The starting design is an 85-residue helical minibinder that lies with its third helix against a pyruvate kinase C-terminal domain-containing protein from candidate division MSBL1.

Target sequence: MNRKDLQKELTLFKEKGSVNTRACFEAVADRINDLGLQYVIVASTSGETGAKAVNFFKKHDVKIVVVSHQYGFKKDGEIEFQDRYRRRIENSDNASLVITPDLLTRVPKITRGKYGGYNPLDLVADTLRIFSQGMKVCIEFTIQAADAGKIPVNEEIVAVAGTSSGADTGIVLQGQHSHKLFQMDVKEIICMPRDK

Starting binder sequence: SVLAELKEYEFQADEGELSAEEIIRILRRLLEIVDEYPDNARIVYLVEDIYFDLSDRYPFIEDEEVKRLFKELDQRIEEAEERNQ

In silico complex, binder last:
């Protein structure tokens, strides 16, 4: 075949949320293998999804970057990331952990509360949520991982995220630092929930 | 050996379609293993990996004993991991 177009199936989950985690990882692994990708970003608030990714991808030749939100999300000085899962991730030879503020929503929420009005980053976040909550997190956390120095920029990687917990959205994209937010290039949507 | 037995369960969780009865048998055995070796971090983590594989592969299973055993096993794994801190 001489066509340069890529044709690939998009998996649409009947339900959103963590029930899709295994199927999402399997769909992502197919793309990693086909494209020879070396990095997987995995969003994980409690760390459970991150620990599951370390287990699932241990037989794949990839680096797993688990990304979570900052201390103080719910209560000052505390984090929702559980020690049991942190130890699993940090003890893995092929995984690392990034804990940073939520790029699109943390500071915009504070400025909106103090000054009122409308914050343009809320529009960005809400637009991404049209695809899924996982899509918003995939975009957001890729930049957070890049700014933490844990993934290369200008290179194709995979990002995986979900709704509330687990995984239900996977994409291939070119990683970028935060100052190039709008130069991010989503190459593939591997899977997402059909109903949001 | 226990490690060989756990490797077999890992294979079964990855490859075939397991019945509720087969899942129950595996989960009950995993509970025995984590109760017998709670201080062995390597064994506890292998049990947790098999638990992840089963619970993620069968998220819609309706069998009430399977559901109960998933919850019980997660609790016992967490308790064992806390002991190994």
């Amino acid at each position: 075949m001489n066509r340069k177009d890529l044709q690939k199936e998009l998996t649409l989950f009947k339900e959103k949320g963590s029930v899709n985690t295994r199927a999402c990882f399997e769909a992502v692994a197919d793309r990693i293998n086909d494209l020879g990708l070396q990095y997987v970003i995995v969003a994980s608030t409690s760390g459970e999804t991150g620990a599951k990714a370390v287990n699932f991808f241990k037989k794949h030749d990839v680096k797993i970057v688990v990304v979570s939100h900052q201390y103080g999300f719910k209560k000052d000085g505390e984090i929702e990331f559980q020690d049991r899962y942190r130890r699993r991730i940090e003890n893995s030879d092929n995984a690392s952990l990034v804990i940073t503020p939520d790029l699109l929503t943390r500071v915009p929420k504070i400025t909106r509360g103090k000054y009122g009005g409308y914050n343009p980053l809320d529009l960005v976040a809400d637009t991404l949520r049209i695809f899924s909550q996982g899509m918003k997190v995939c975009i957001e956390f890729t930049i957070q991982a890049a700014d933490a120095g844990k993934i290369p920029v200008n290179e194709e990687i995979v990002a995986v995220a979900g709704t509330s917990s687990g995984a239900d959205t996977g994409i291939v994209l070119q990683g970028q630092h935060s100052h190039k937010l709008f130069q991010m290039d989503v190459k593939e949507i591997i899977c997402m929930p059909r109903d949001k | 050996s226990v490690l060989a037995e756990l490797k077999e369960y890992e294979f079964q969780a990855d490859e075939g379609e397991l019945s509720a009865e087969e899942i129950i048998r595996i989960l009950r055995r995993l509970l025995e293993i984590v109760d017998e070796y709670p201080d062995n971090a390597r064994i506890v983590y292998l049990v947790e990996d098999i638990y992840f594989d089963l619970s993620d592969r069968y998220p819609f299973i309706e069998d009430e004993e399977v559901k109960r055993l998933f919850k019980e096993l997660d609790q016992r794994i967490e308790e064992a991991e806390e002991r190994n801190q």

Every structure and binding effect here is a computed estimate, plausible perhaps, but never measured.

The binder presents an acidic face to a basic surface. On helix 3, its Glu48, Asp49, Asp53 and Asp56 form salt bridges with target arginines and lysines, while its Phe52 rests on target Ala51 and Lys52. On one flank, Glu10 and Asp14 of binder helix 1 reach target Lys58, Arg22 and Lys59. On the other, Asp74, Glu78 and Glu81 of binder helix 4 gather around target Arg84. This design is the first incumbent, and each variant is made from, and compared with, the incumbent of the moment.

The first variant combines p.Phe52Tyr and p.Glu81Arg, and predicted affinity is lower. One edit adds a hydroxyl to the ring lying on target Ala51 and Lys52, and the other turns a partner of target Arg84 into a like charge. The variant cannot be placed reliably, so its new contacts are unknown and either edit could be responsible.

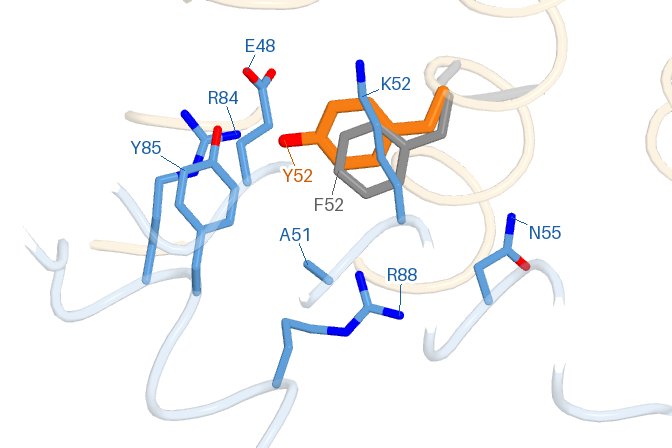
The p.Phe52Tyr edit is laid onto the incumbent's pose, with the old side chain gray, the new one orange, and target residues, including Ala51 and Lys52, blue. These views use one predicted model apiece and draw its polar contacts as dashes; the text goes by what most predictions agree on, which may be fewer bonds.

With p.Glu48Met alone, predicted affinity falls. The binder's glutamate on helix 3 bridges target Arg84 and Arg88. Methionine has similar reach but no charge, and no dependable binding pose emerges, which suggests that these salt bridges help to position the helix.

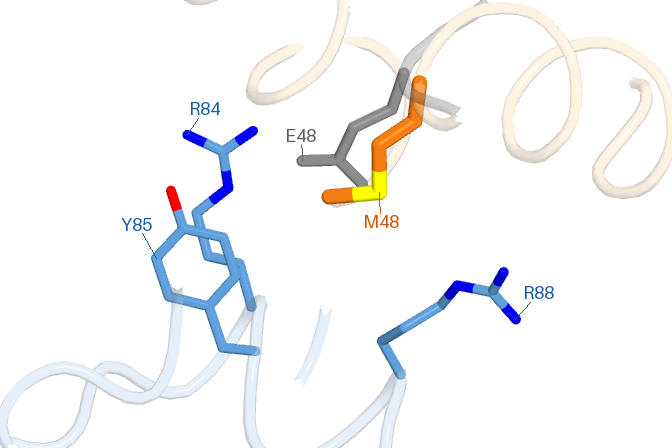
The p.Glu48Met edit is shown with target Arg84, Tyr85 and Arg88.

Pairing p.Phe52Glu with p.Glu78Arg lowers predicted affinity. The binder trades its central ring for a carboxylate, and a helix 4 glutamate that leans on and pairs with target Arg84 becomes positive. Lost packing and repulsion are both plausible causes, but the modelled complex is too uncertain to show either.

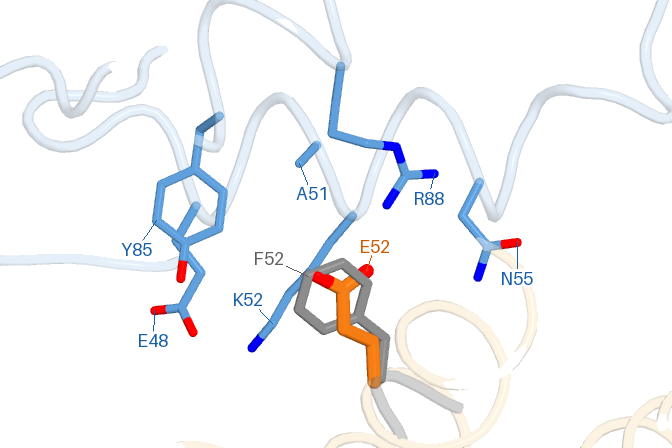
Overlaid on the incumbent's pose, p.Phe52Glu appears among target Glu48, Ala51, Lys52 and Tyr85.

The next variant carries p.Tyr45Glu and p.Phe52Glu, and its predicted affinity is lower. Binder Tyr45, on helix 3, only grazes target Arg88, so a glutamate there might in principle add a salt bridge. No trustworthy pose supports that idea, and any benefit could be hidden by the loss of the binder's Phe52 ring.

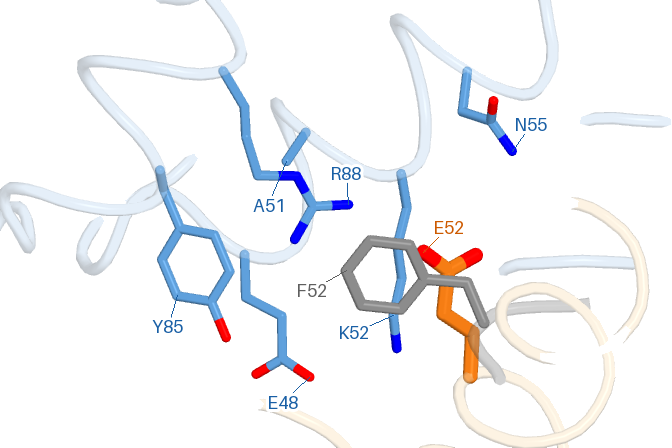
The p.Phe52Glu edit is drawn beside target Ala51, Lys52, Asn55 and Arg88.

The single edit p.Glu48Ala gives lower predicted affinity. Alanine favors helices but cannot pair with target Arg84 or Arg88, and the binder's placement becomes doubtful. Since both a long and a short neutral side chain fall behind, the missing carboxylate is the likeliest explanation.

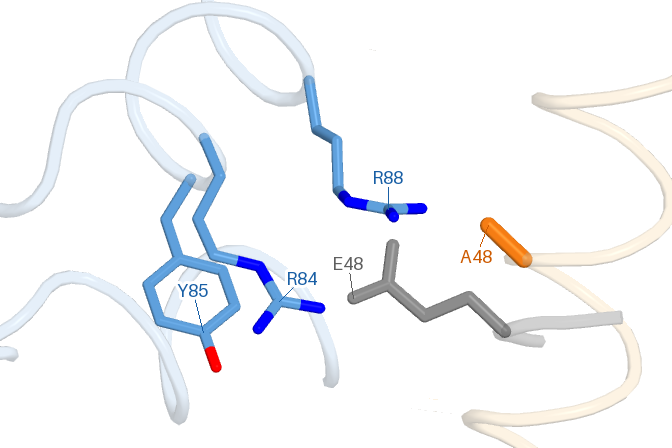
Target Arg84, Tyr85 and Arg88 surround the p.Glu48Ala edit.

When p.Asp49Leu accompanies p.Phe52Gln, predicted affinity drops. Binder Asp49 sits against target Asn55 and pairs with target Lys58 and Arg88. Leucine cannot keep those charge pairs, and glutamine lacks the broad nonpolar face of phenylalanine. With no credible pose, the two effects cannot be separated.

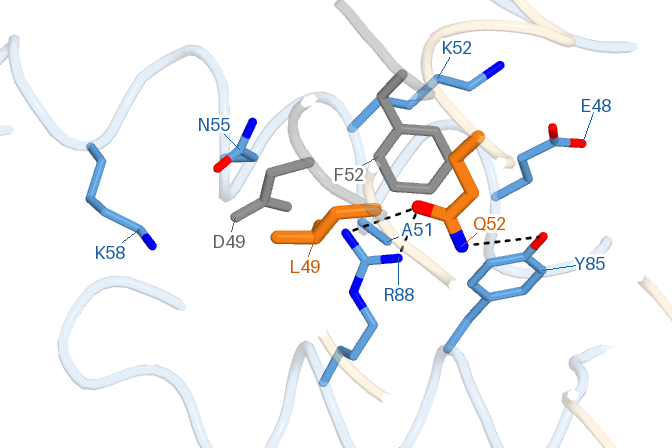
The p.Phe52Gln and p.Asp49Leu edits are shown with target Ala51, Lys52, Asn55, Lys58 and Arg88.

For p.Asp14Leu together with p.Asp49Glu, predicted affinity is lower. The first edit removes the helix 1 charge that engages target Arg22 and Lys59. The second keeps the charge facing target Lys58 and Arg88 but extends it by one carbon, which can upset salt bridge geometry. How this variant would sit remains unresolved.

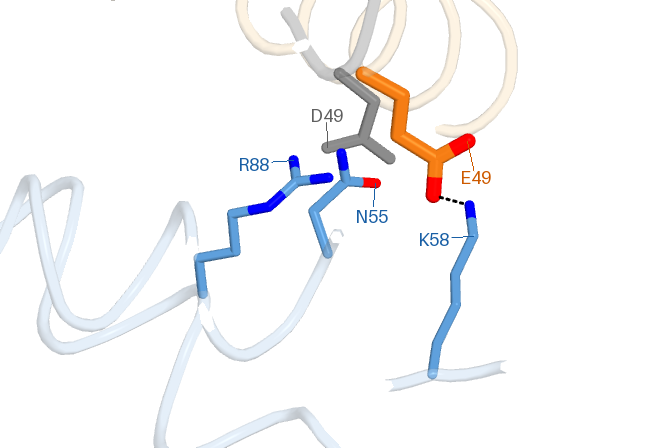
The p.Asp49Glu edit appears next to target Asn55, Lys58 and Arg88.

Combining p.Phe52Met and p.Glu81Gln reduces predicted affinity. Methionine offers target Ala51 and Lys52 a flexible chain in place of a flat ring, while glutamine gives up a salt bridge to target Arg84. No reliable complex results. Every replacement of binder Phe52 has come with a second edit, so the ring's importance is suggested without being isolated.

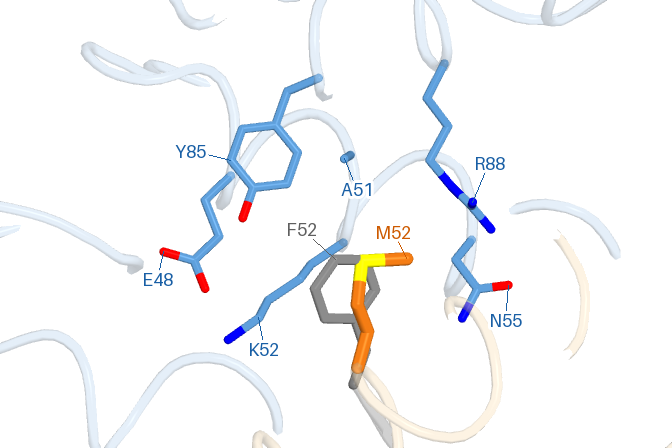
The p.Phe52Met edit is drawn with target Ala51, Lys52, Tyr85 and Arg88.

A variant with p.Asp53Glu and p.Glu78Arg has lower predicted affinity. Binder Asp53 pairs with target Arg22 and hydrogen bonds to target Asn55, and a longer side chain may fit less well. The charge reversal beside target Arg84 could also explain the result, and the pose is too uncertain to decide. The starting design remains the incumbent.

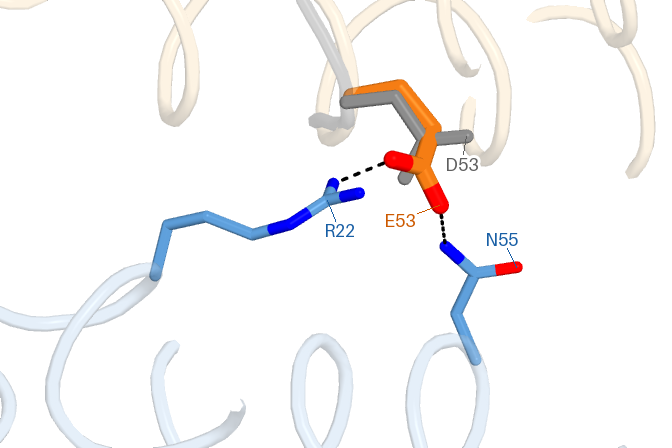
The p.Asp53Glu edit is shown with target Arg22 and Asn55.

With p.Asp56Leu, predicted affinity is far higher. The aspartate on binder helix 3 touches only target Lys52, with which it forms a salt bridge. Leucine stays against that lysine and also nestles against target Thr21, Arg22 and Phe25. An aromatic ring and the hydrocarbon stems of lysine and arginine can make a nonpolar patch within a charged surface, and covering it appears to be worth more than the charge pair.

Other contacts shift too. Binder Phe52 now meets target Tyr85, binder Ser55 hydrogen bonds to target Lys52, and binder Arg57 lies against target Arg22, which loses its salt bridges to binder Asp14 and Asp53. This variant becomes the incumbent.

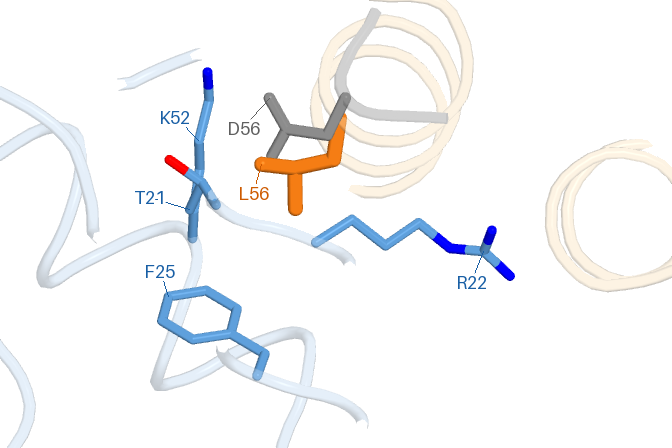
The p.Asp56Leu edit appears among target Thr21, Arg22, Phe25 and Lys52.

Adding p.Glu48Tyr makes predicted affinity far lower. Tyrosine can stack against arginine, but it is bulky and cannot supply the negative charge shared by target Arg84 and Arg88. The binder has no well-defined placement, so the added packing at its position 56 apparently cannot make up for this loss.

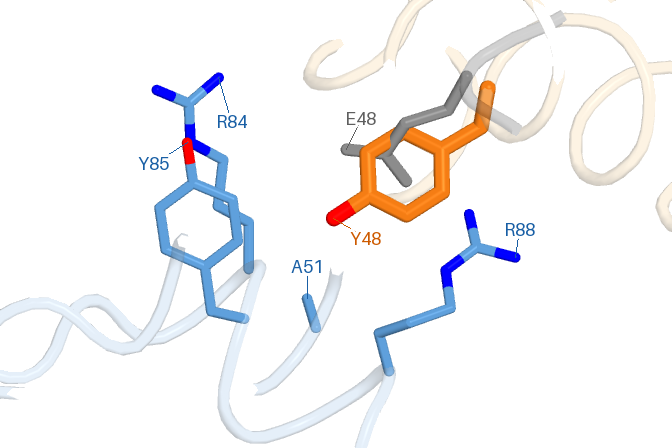
The p.Glu48Tyr edit is drawn beside target Ala51, Arg84, Tyr85 and Arg88.

Together, p.Tyr45His and p.Leu56Met raise predicted affinity. Histidine rests on target Arg88, as the incumbent's tyrosine now does, and methionine keeps leucine's contacts with target Thr21, Arg22, Phe25 and Lys52. Binder Asp14 regains its salt bridge to target Arg22, while binder Ser55 loses its hydrogen bond. Flexible methionine may fit the patch more closely, but such similar contacts do not reveal which edit helps. Both are carried forward.

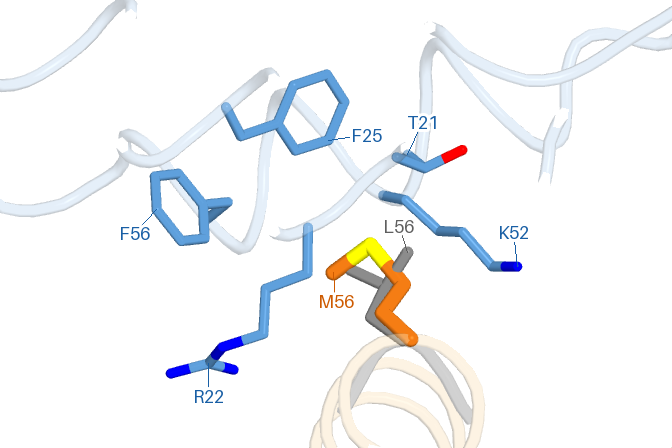
Target Thr21, Arg22, Phe25, Lys52 and Phe56 frame the p.Leu56Met edit.

The edit p.Glu10Gln leaves predicted affinity about the same. On binder helix 1, a salt bridge to target Lys58 gives way to a glancing contact, and binder Asp14 again parts from target Arg22. These flanking charge pairs seem to contribute little. The incumbent stays, with its Glu10.

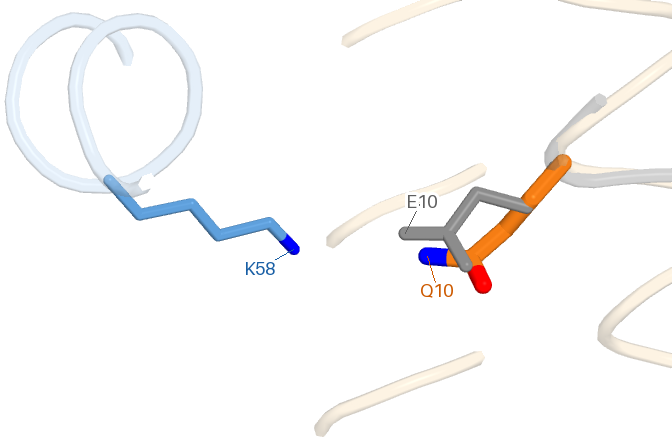
The p.Glu10Gln edit is shown next to target Lys58.

For p.Met56Tyr with p.Pro59Val, predicted affinity is much lower. Tyrosine puts a rigid ring and a hydroxyl where methionine fits against target Phe25 and its neighbors. Valine replaces a loop proline that touches target Val19. Crowding of the patch or a change in loop shape could be at fault, but there is no convincing pose to distinguish them.

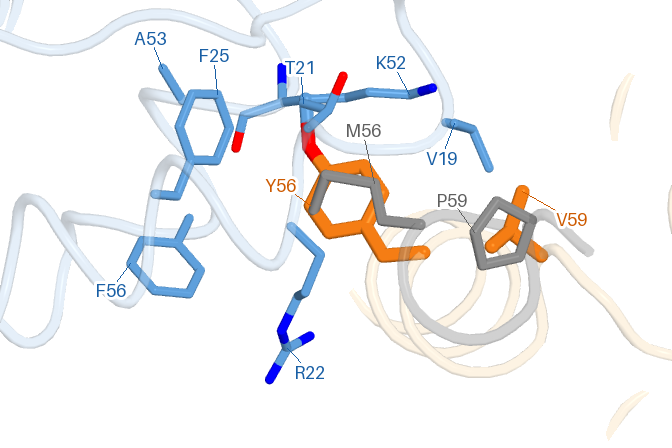
The p.Met56Tyr and p.Pro59Val edits appear with target Val19, Thr21, Arg22, Phe25 and Lys52.

A variant bearing p.Arg57Lys and p.Phe60Lys has higher predicted affinity. On binder helix 3, Lys57 lies against target Arg22 as the arginine does, so like charges remain close. In the following loop, binder Lys60 preserves phenylalanine's contact with target Val19 and adds a salt bridge to target Glu15. That new pair is a plausible source of the gain, although neither edit is tested alone. Both enter the incumbent.

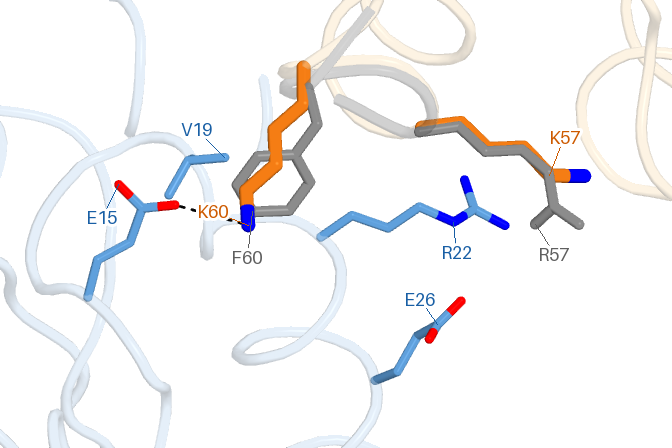
The p.Phe60Lys and p.Arg57Lys edits are drawn with target Glu15, Val19, Arg22 and Glu26.

With p.Glu48Val, predicted affinity falls steeply. Valine still touches target Arg88, but the salt bridges to it and to target Arg84 are gone. Binder Phe52 also loses contact with target Tyr85, and binder Met56 with target Thr21, suggesting that the glutamate helps to seat helix 3 along its length.

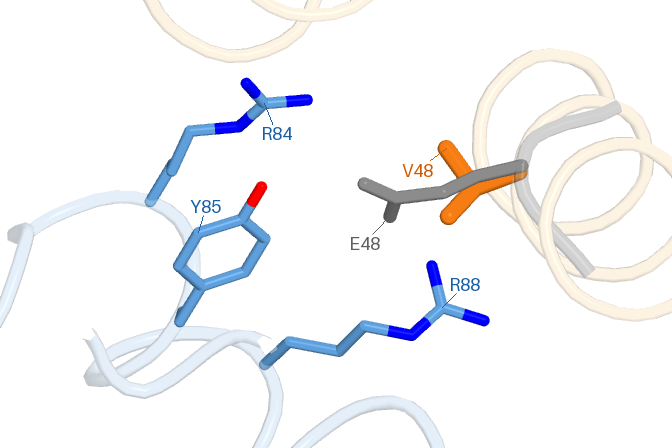
The p.Glu48Val edit is shown among target Arg84, Tyr85 and Arg88.

The best design overall is therefore the incumbent carrying p.Tyr45His, p.Asp56Met, p.Arg57Lys and p.Phe60Lys. Its predicted affinity is far higher than that of the starting design, and its interface is modelled with confidence.

Final binder sequence: SVLAELKEYEFQADEGELSAEEIIRILRRLLEIVDEYPDNARIVHLVEDIYFDLSMKYPKIEDEEVKRLFKELDQRIEEAEERNQ

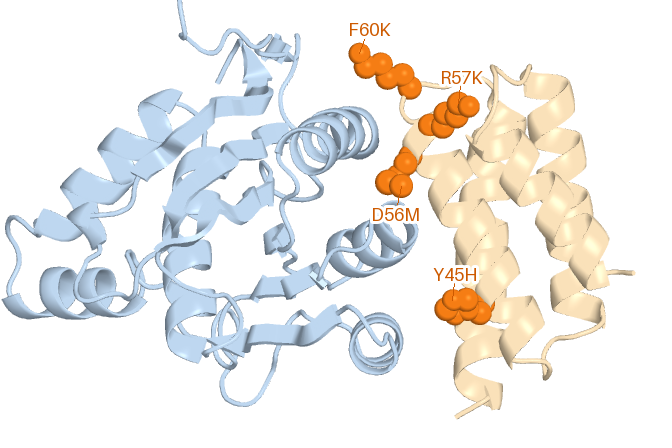
The whole final complex is shown with the target pale blue, the binder pale orange, and side chains that differ from the start as orange spheres.

For this target, the predictions favor a helix that combines nonpolar packing with well-placed acids. Binder position 56 does best with leucine or methionine against target Thr21, Arg22, Phe25 and Lys52, and binder position 48 with glutamate bridging target Arg84 and Arg88. Single edits support the importance of both positions. Paired edits suggest keeping binder Phe52 against target Ala51, Lys52 and Tyr85, along with binder Asp49, Asp53 and the helix 4 acids around target Arg84. They also favor binder His45, which hydrogen bonds to target Arg88 in the final model, and lysines at binder positions 57 and 60, the latter reaching target Glu15.

The predictions argue against a neutral residue at binder position 48 or an aspartate at 56. Less certainly, they disfavor tyrosine at 56 combined with loss of binder Pro59, and new positive charges beside target Arg84. Salt bridges are evidently unequal in the models: the one from binder Glu10 is dispensable, the one from Asp56 is worth trading for packing, and those from Glu48 are the ones to preserve.